Design notes: a 90-residue minibinder against an AAA family ATPase

The target was an AAA family ATPase from Pseudomonadota, possibly a single domain of it.

Target sequence: MHDCESLQPLIVLITGASGVGKTTLLKEIEQHYPQETISSHFFDSIGVLSFDDMIQQYGSTEKWQEVTTRRWIERLSQIHDKKLIFLEGQFNPEFALVPLREQGIENYLMICLHTEQAIREHRLSVLRNQPELADIHMNNWALFLKKKTIEMGGIILDSSKHDTNTLAMELIELIRKKLNLKSVRRG

Starting binder, the first "best design so far": MTREELFERLAREALRRLRLQYPDDPELGERFERAARRERRRVSRVDTLRDAARLALAFVSEFLEDAGISPFAAFIMQKQLRREAREELR

Co-folded model of the target and the binder:
Amino acid sequence: MHDCESLQPLIVLITGASGVGKTTLLKEIEQHYPQETISSHFFDSIGVLSFDDMIQQYGSTEKWQEVTTRRWIERLSQIHDKKLIFLEGQFNPEFALVPLREQGIENYLMICLHTEQAIREHRLSVLRNQPELADIHMNNWALFLKKKTIEMGGIILDSSKHDTNTLAMELIELIRKKLNLKSVRRG
Amino acid sequence: MTREELFERLAREALRRLRLQYPDDPELGERFERAARRERRRVSRVDTLRDAARLALAFVSEFLEDAGISPFAAFIMQKQLRREAREELR
Repeated sequence: MHDCESLQPLIVLITGASGVGKTTLLKEIEQHYPQETISSHFFDSIGVLSFDDMIQQYGSTEKWQEVTTRRWIERLSQIHDKKLIFLEGQFNPEFALVPLREQGIENYLMICLHTEQAIREHRLSVLRNQPELADIHMNNWALFLKKKTIEMGGIILDSSKHDTNTLAMELIELIRKKLNLKSVRRG
Repeated sequence: MTREELFERLAREALRRLRLQYPDDPELGERFERAARRERRRVSRVDTLRDAARLALAFVSEFLEDAGISPFAAFIMQKQLRREAREELR
């Protein structure tokens, strides 16, 4: 029934809090693939509502995120001319599960990029000059994303222990394994 | 703008957002108001607008955690409140 699934792009979902290095990692990954075979997308690129607008339009901050995640999965499902599709941003990975199933997407990886609180706060406060993002609630959000990723069987990449190039190589290997498993399972 | 006015503005904004997000929990808003009145008394012990803003942000942050506000909602509330504090201090 699913003979054409070997033709679906691999969708790589990368969640994680501000300051963990998602954009830098993605830029490093892009250097390892022909540009015409990949596309990269950023969760916030379609707009982030204010708190007030999230409540007014969706009823809660969580509902806004759920709907926005669904919209992203639906957009990505329409991309047919790429081998690899990346989406990076700050979203509860559980919100991807239903839309992935609804779109018939089985060829995906769920990644959480995580870093230790002290390193993340240093990056935000000093390197990015965004000290307003370095607080306990950003840390709680980071830990929540890690927990939810683990609970749904996703993969944690730890930027505290490895530089960007090393993490990129790890992710490239995960992608290679996923593509090979898809090829073997044509039965 | 005085230190007290800045504290009260930031606390009022946080309260407004809590009431928007949790309209079915009026006790949450009442708890916030009581805690904010207690915390406001500490404003007289800080010397600058910046320290008054820090006091308000720390108070709201602790309240959101103690009240068990969801991680994303707390993150967004605190992020926007910090931005507003920064704008007032400019």

The structures and binding outcomes in these notes were all computed by models; none of them was measured at the bench.

Round 1. The swap was P71V, in helix 4 of the binder. P71 had packed against W141 and F144 of the target. Now, when it came to P71V, binding to the target was predicted to stay about where it was, and P71 was kept. V71 still met W141 and F144 and added N140, while the binder's F72 lost its contact with target M54. One modest nonpolar side chain had replaced another, which probably explains the small effect.

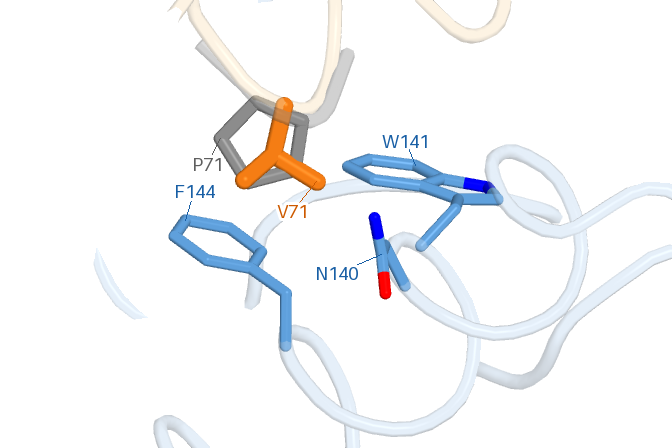
Close-up of P71V, with the old side chain in gray, the new one in orange and target residues N140, W141 and F144 in blue. Only one of the repeated predictions is pictured each time, with dashes for its possible hydrogen bonds; the text goes by what most predictions agree on, which may be fewer bonds.

Round 2. The swap was S61A, in helix 3. S61 had hydrogen-bonded to target H137 through both its side chain and its backbone. Introduced into the binder, S61A gave a predicted affinity that was conserved, so S61 stayed. A61 kept only nonpolar contact with H137. Elsewhere, binder I76 reached target M54 and binder R82 reached L133, while binder A74 let go of H137. The serine's hydrogen bonds seemed to add little overall.

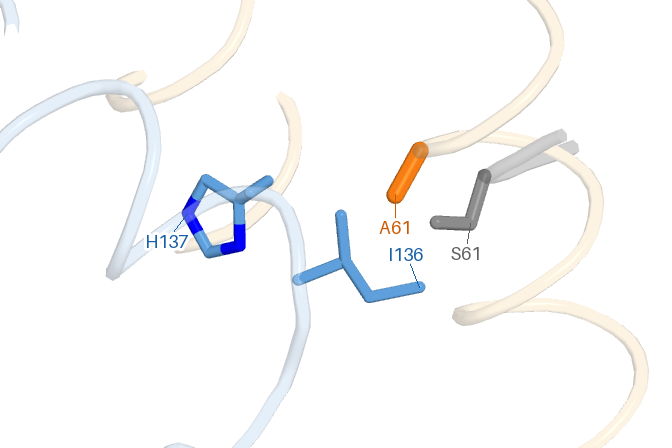
Close-up of S61A beside target residues I136 and H137.

Round 3. Position 71 came up again, this time as P71E, which put an acid where P71 had touched W141 and F144. The modelled interaction between the target and the P71E variant was essentially unaffected, and P71 was kept. E71 lay against N140, W141 and F144, although binder R82 lost its salt bridge with target D135. Keeping both aromatic contacts may have offset the cost of placing a charge there.

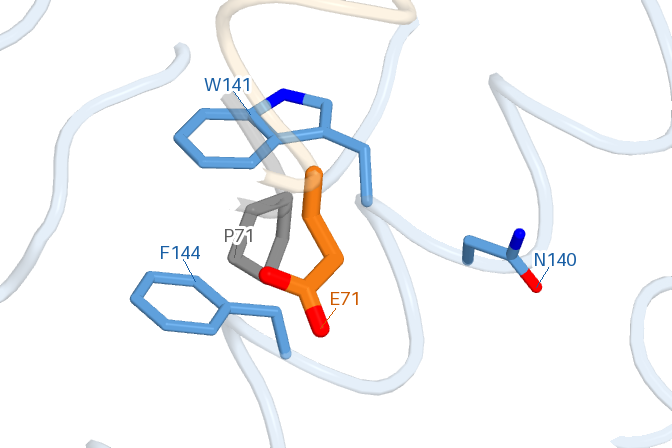
Close-up of P71E with target residues N140, W141 and F144.

Round 4. P71R placed a long, basic side chain at the same spot, again replacing the proline's contacts with W141 and F144. The predicted interface for P71R against the target was likely far worse than that of the best design so far, and the swap was dropped. R71 touched N140 and F144 but not W141, a contact that both V71 and E71 had kept. That loss may have contributed, but it looks too small to account for so large a drop.

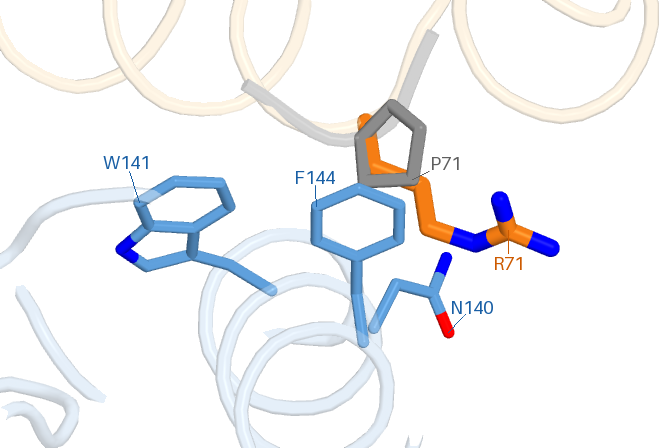
Close-up of P71R with target residues N140, W141 and F144.

Round 5. The swap was Q80N, in helix 4. Q80 had packed on S50 and F51 of the target, and its side chain had hydrogen-bonded to the backbone of F51. Variant Q80N was annotated, by prediction, as affinity-preserving, and Q80 was retained. The shorter N80 made only slight contact with S50 and F51. The glutamine's reach was apparently not essential in this pose.

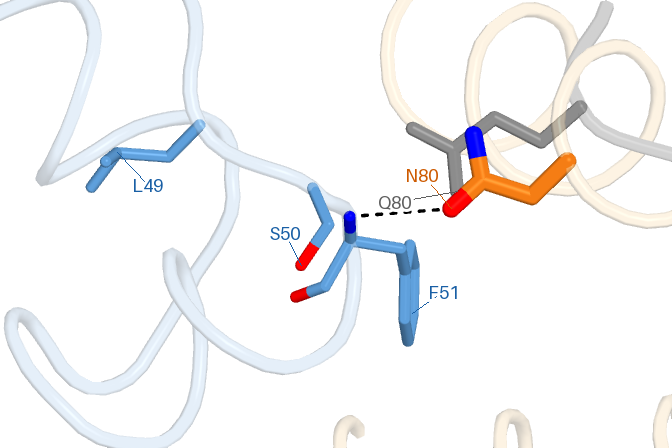
Close-up of Q80N with target residues L49, S50 and F51.

Round 6. The swap was I76V, in helix 4, where I76 had packed on target F51. Now, when it came to I76V, binding to the target was predicted to get better, and V76 was carried forward. V76 touched both F51 and M54. Nearby, binder Q80 gained hydrogen bonds to the side chain and backbone of target D52, though binder F75 lost W141. The slightly smaller nonpolar side chain may simply have fitted better here.

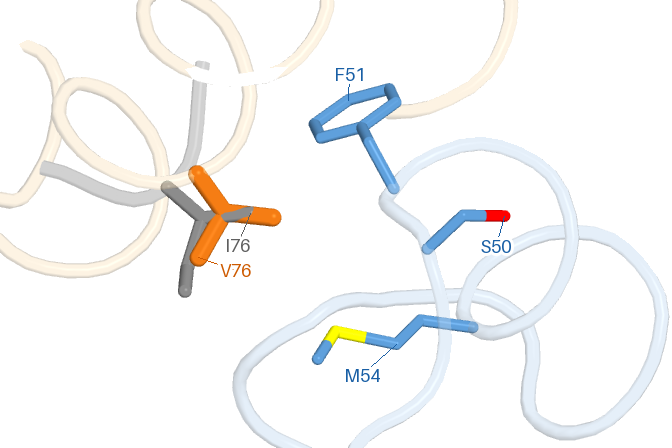
Close-up of I76V with target residues S50, F51 and M54.

Round 7. The swap was F72I, one helix turn before V76. F72 had packed on M54, T61, W64 and W141 of the target. Introduced into the binder, F72I gave a predicted affinity that was improved, and I72 joined the best design so far. The pose shifted, and I72 now lay among E62, Q65, N92, F95, W141 and F144. Binder L20 picked up D52 and I55, while binder R17 lost a salt bridge with D52. A smaller, non-aromatic side chain probably suited this pocket, but the shift makes it hard to credit any single contact.

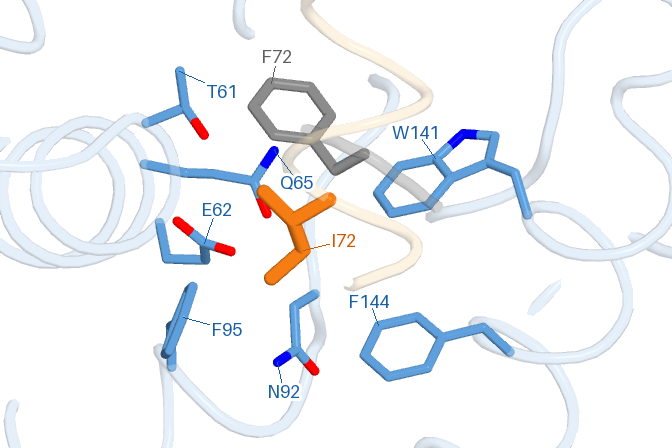
Close-up of F72I with target residues T61, E62, Q65, N92, F95, W141 and F144.

Round 8. The swap was F75Y, in helix 4. F75 had been packing on target Q90 and W141. The modelled interaction between the target and the F75Y variant was much the same, and F75 stayed. Y75 packed on the same two residues. The ring was preserved, and the added hydroxyl showed no new partner, which fits a neutral result.

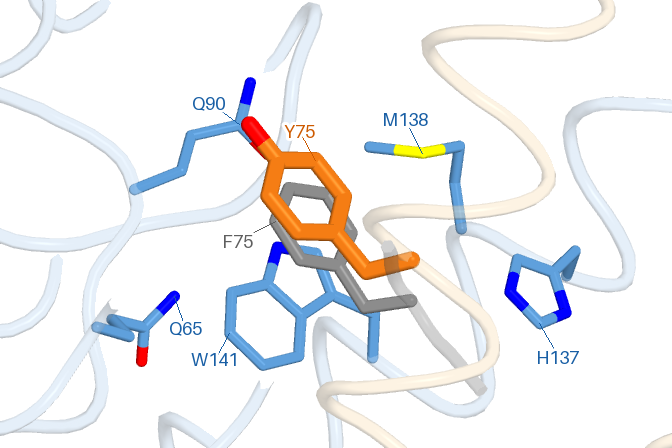
Close-up of F75Y with target residues Q65, Q90, H137, M138 and W141.

Round 9. The swap was E62D, in the binder's helix 3. The binder's E62, not to be confused with the target's E62, had no steady contact with the target. The predicted interface for E62D was likely equal to that of the best design so far, and the binder kept its glutamate. D62 had no steady contact either. The charge was unchanged and nothing was touching it, so little difference would be expected.

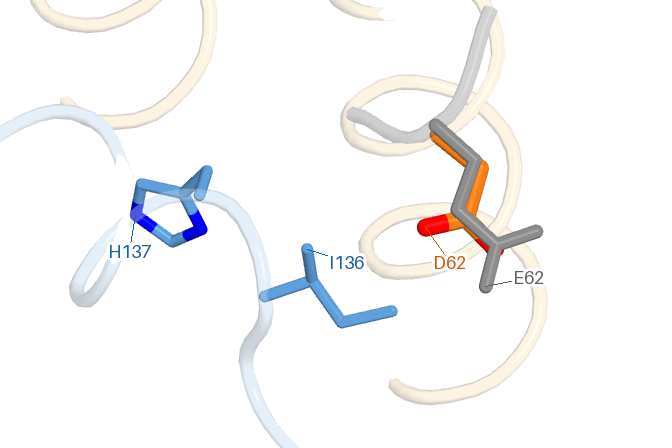
Close-up of E62D in the binder, near target residues I136 and H137.

Round 10. S61A was tried again, now in the shifted pose. Here the side chain of S61 had hydrogen-bonded to the backbone of target H137 and packed against that residue. Variant S61A was annotated, by prediction, as affinity-preserving, and S61 was kept once more. A61 only grazed H137. As in round 2, the serine's polar contact appeared dispensable.

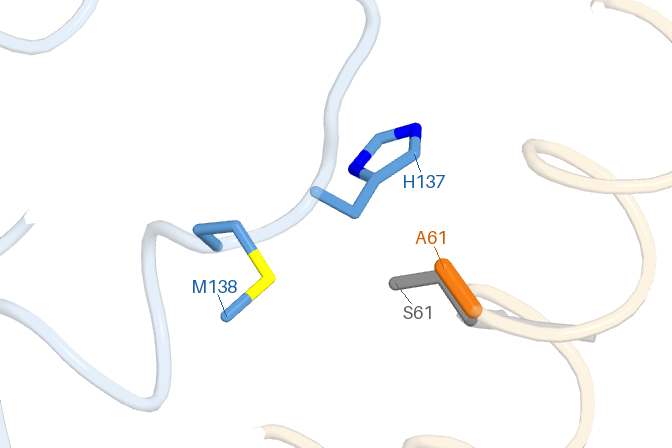
Close-up of the second S61A swap with target residues H137 and M138.

Round 11. The swap was R82H, in helix 4, where R82 had formed a salt bridge with target D135. Now, when it came to R82H, binding to the target was predicted to hold about level, and R82 stayed. H82 hydrogen-bonded to D135 and to the backbone of E132, and packed on L133. Histidine is also polar and could still engage D135, which may be why little was lost.

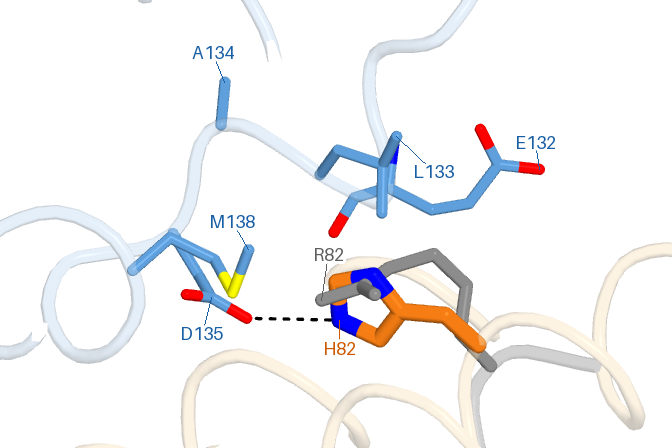
Close-up of R82H with target residues E132, L133, A134, D135 and M138.

Round 12. Two swaps were made together, I72L/R82K. I72 had packed on E62, Q65, N92, F95, W141 and F144 of the target, and R82 had paired with D135. Introduced into the binder together, I72L/R82K gave a predicted affinity that was badly compromised, and neither was kept. The pose shifted. L72 lost N92, F95 and F144, while K82 held its salt bridge with D135. Binder K79 lost its salt bridge with target D44. The thinner contacts at 72 are a plausible cause, but the two swaps were never separated.

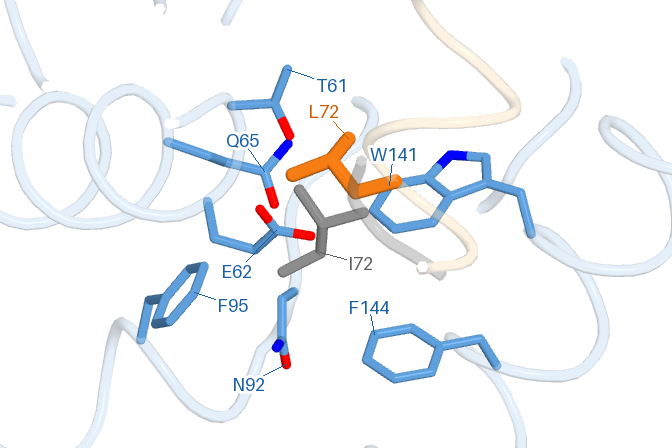
Close-up of I72L with target residues T61, E62, Q65, N92, F95, W141 and F144.

Round 13. The swap was R86L, near the end of helix 4, where R86 had made only slight contact with target L133. The modelled interaction between the target and the R86L variant was about the same, and R86 remained. L86 had no steady contact. With so little touching the target before or after, a neutral result is unsurprising.

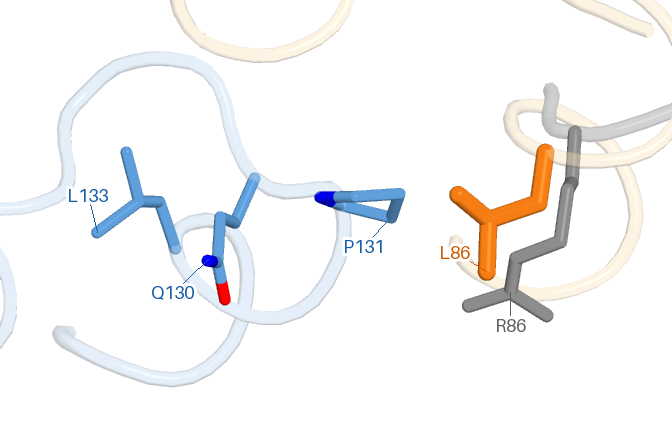
Close-up of R86L with target residues Q130, P131 and L133.

Round 14. I72R replaced the well-buried I72, with its contacts to E62, Q65, N92, F95, W141 and F144, with a long, charged side chain. The predicted interface for I72R against the target was likely far worse than that of the best design so far, and I72 was restored. The pose shifted again. R72 touched only T61, E62 and W141, and binder Q21 lost hydrogen bonds to target T61 and E62. A charge probably sits poorly in a largely nonpolar pocket, even with the acidic E62 alongside.

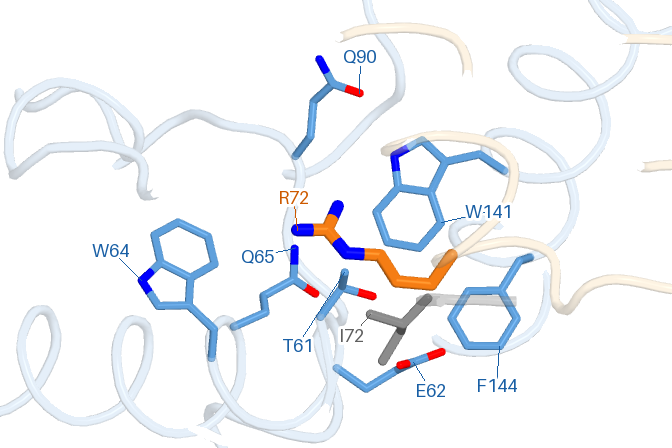
Close-up of I72R with target residues T61, E62, W64, Q65, Q90, W141 and F144.

Round 15. The swap was D51E, in helix 3 of the binder, where D51 had no steady contact with the target. Variant D51E was annotated, by prediction, as affinity-preserving, and D51 was kept. E51 had no steady contact either. The charge was the same and the position lay outside the interface, so there was little to change.

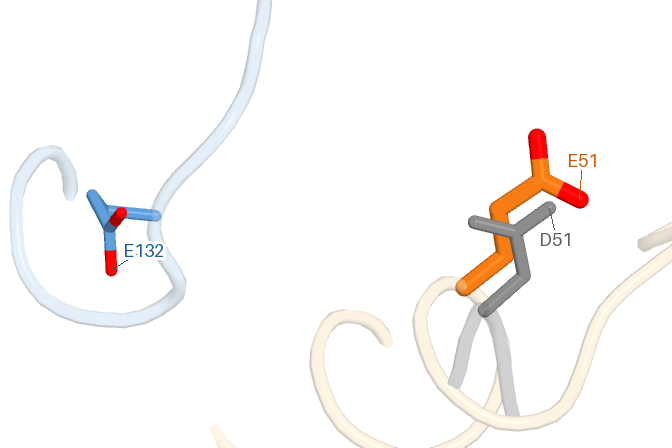
Close-up of D51E in the binder, near target residue E132.

Round 16. Two swaps were again made together, E62Q/A85L, in helices 3 and 4 of the binder. E62 had no steady contact, and A85 had only brushed target L133. Now, when it came to E62Q/A85L, binding to the target was predicted to get better, and both swaps were carried forward. Q62 barely met I136, and L85 had no steady contact. Binder L20 gained F51, and binder Q21 shifted toward T61. These contacts do not explain the gain, and neither swap can be credited alone.

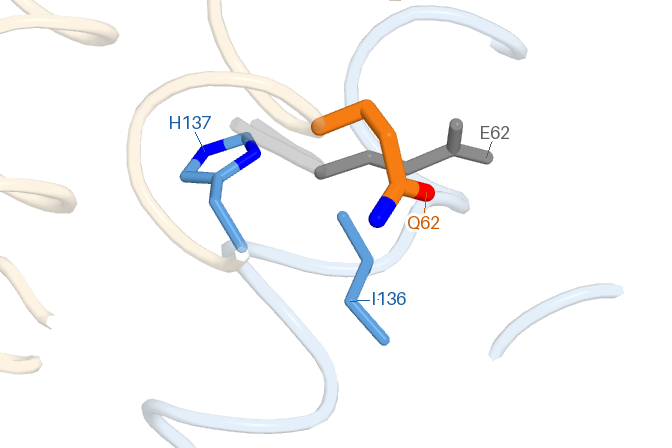
Close-up of E62Q in the binder, near target residues I136 and H137.

The overall best was the round 16 design, which carried F72I, I76V, E62Q and A85L and was predicted to be far better than the start.

Final binder: MTREELFERLAREALRRLRLQYPDDPELGERFERAARRERRRVSRVDTLRDAARLALAFVSQFLEDAGISPIAAFVMQKQLRRELREELR

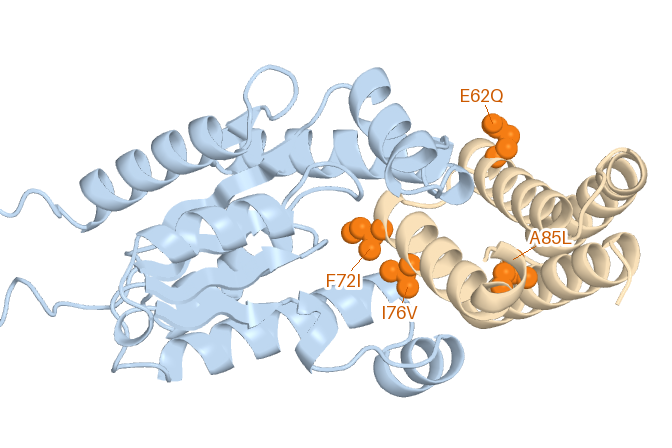
The whole final complex, with the target in pale blue, the binder in pale orange and the side chains that differ from the start as orange spheres.

What this target wants from a binder, as far as the predictions go, is a well-fitted nonpolar face on helix 4. Position 72 carries the most weight: isoleucine was favored over phenylalanine, and arginine was strongly disfavored. Leucine there remains uncertain, because it was tried only alongside R82K. At 76, valine was favored over isoleucine. Position 75 wants an aromatic ring, as far as it was tested, with phenylalanine and tyrosine about equal. Position 71, beside W141 and F144, accepted proline, valine or glutamate, but arginine should be avoided.

Around that face, the target offers acidic partners. In the final model, R16 pairs with D52, R54 with E132 and K79 with D44. Basic side chains look sensible at these positions, though none was tested by a swap. Q21, which bonds to T61, was not tested either. R82 could become histidine at little predicted cost, while lysine there was never tried alone. S61 and Q80 tolerated the smaller side chains tried. Changes outside the contact area were mostly neutral, but E62Q/A85L shows that a predicted gain can arise without a clear contact to explain it.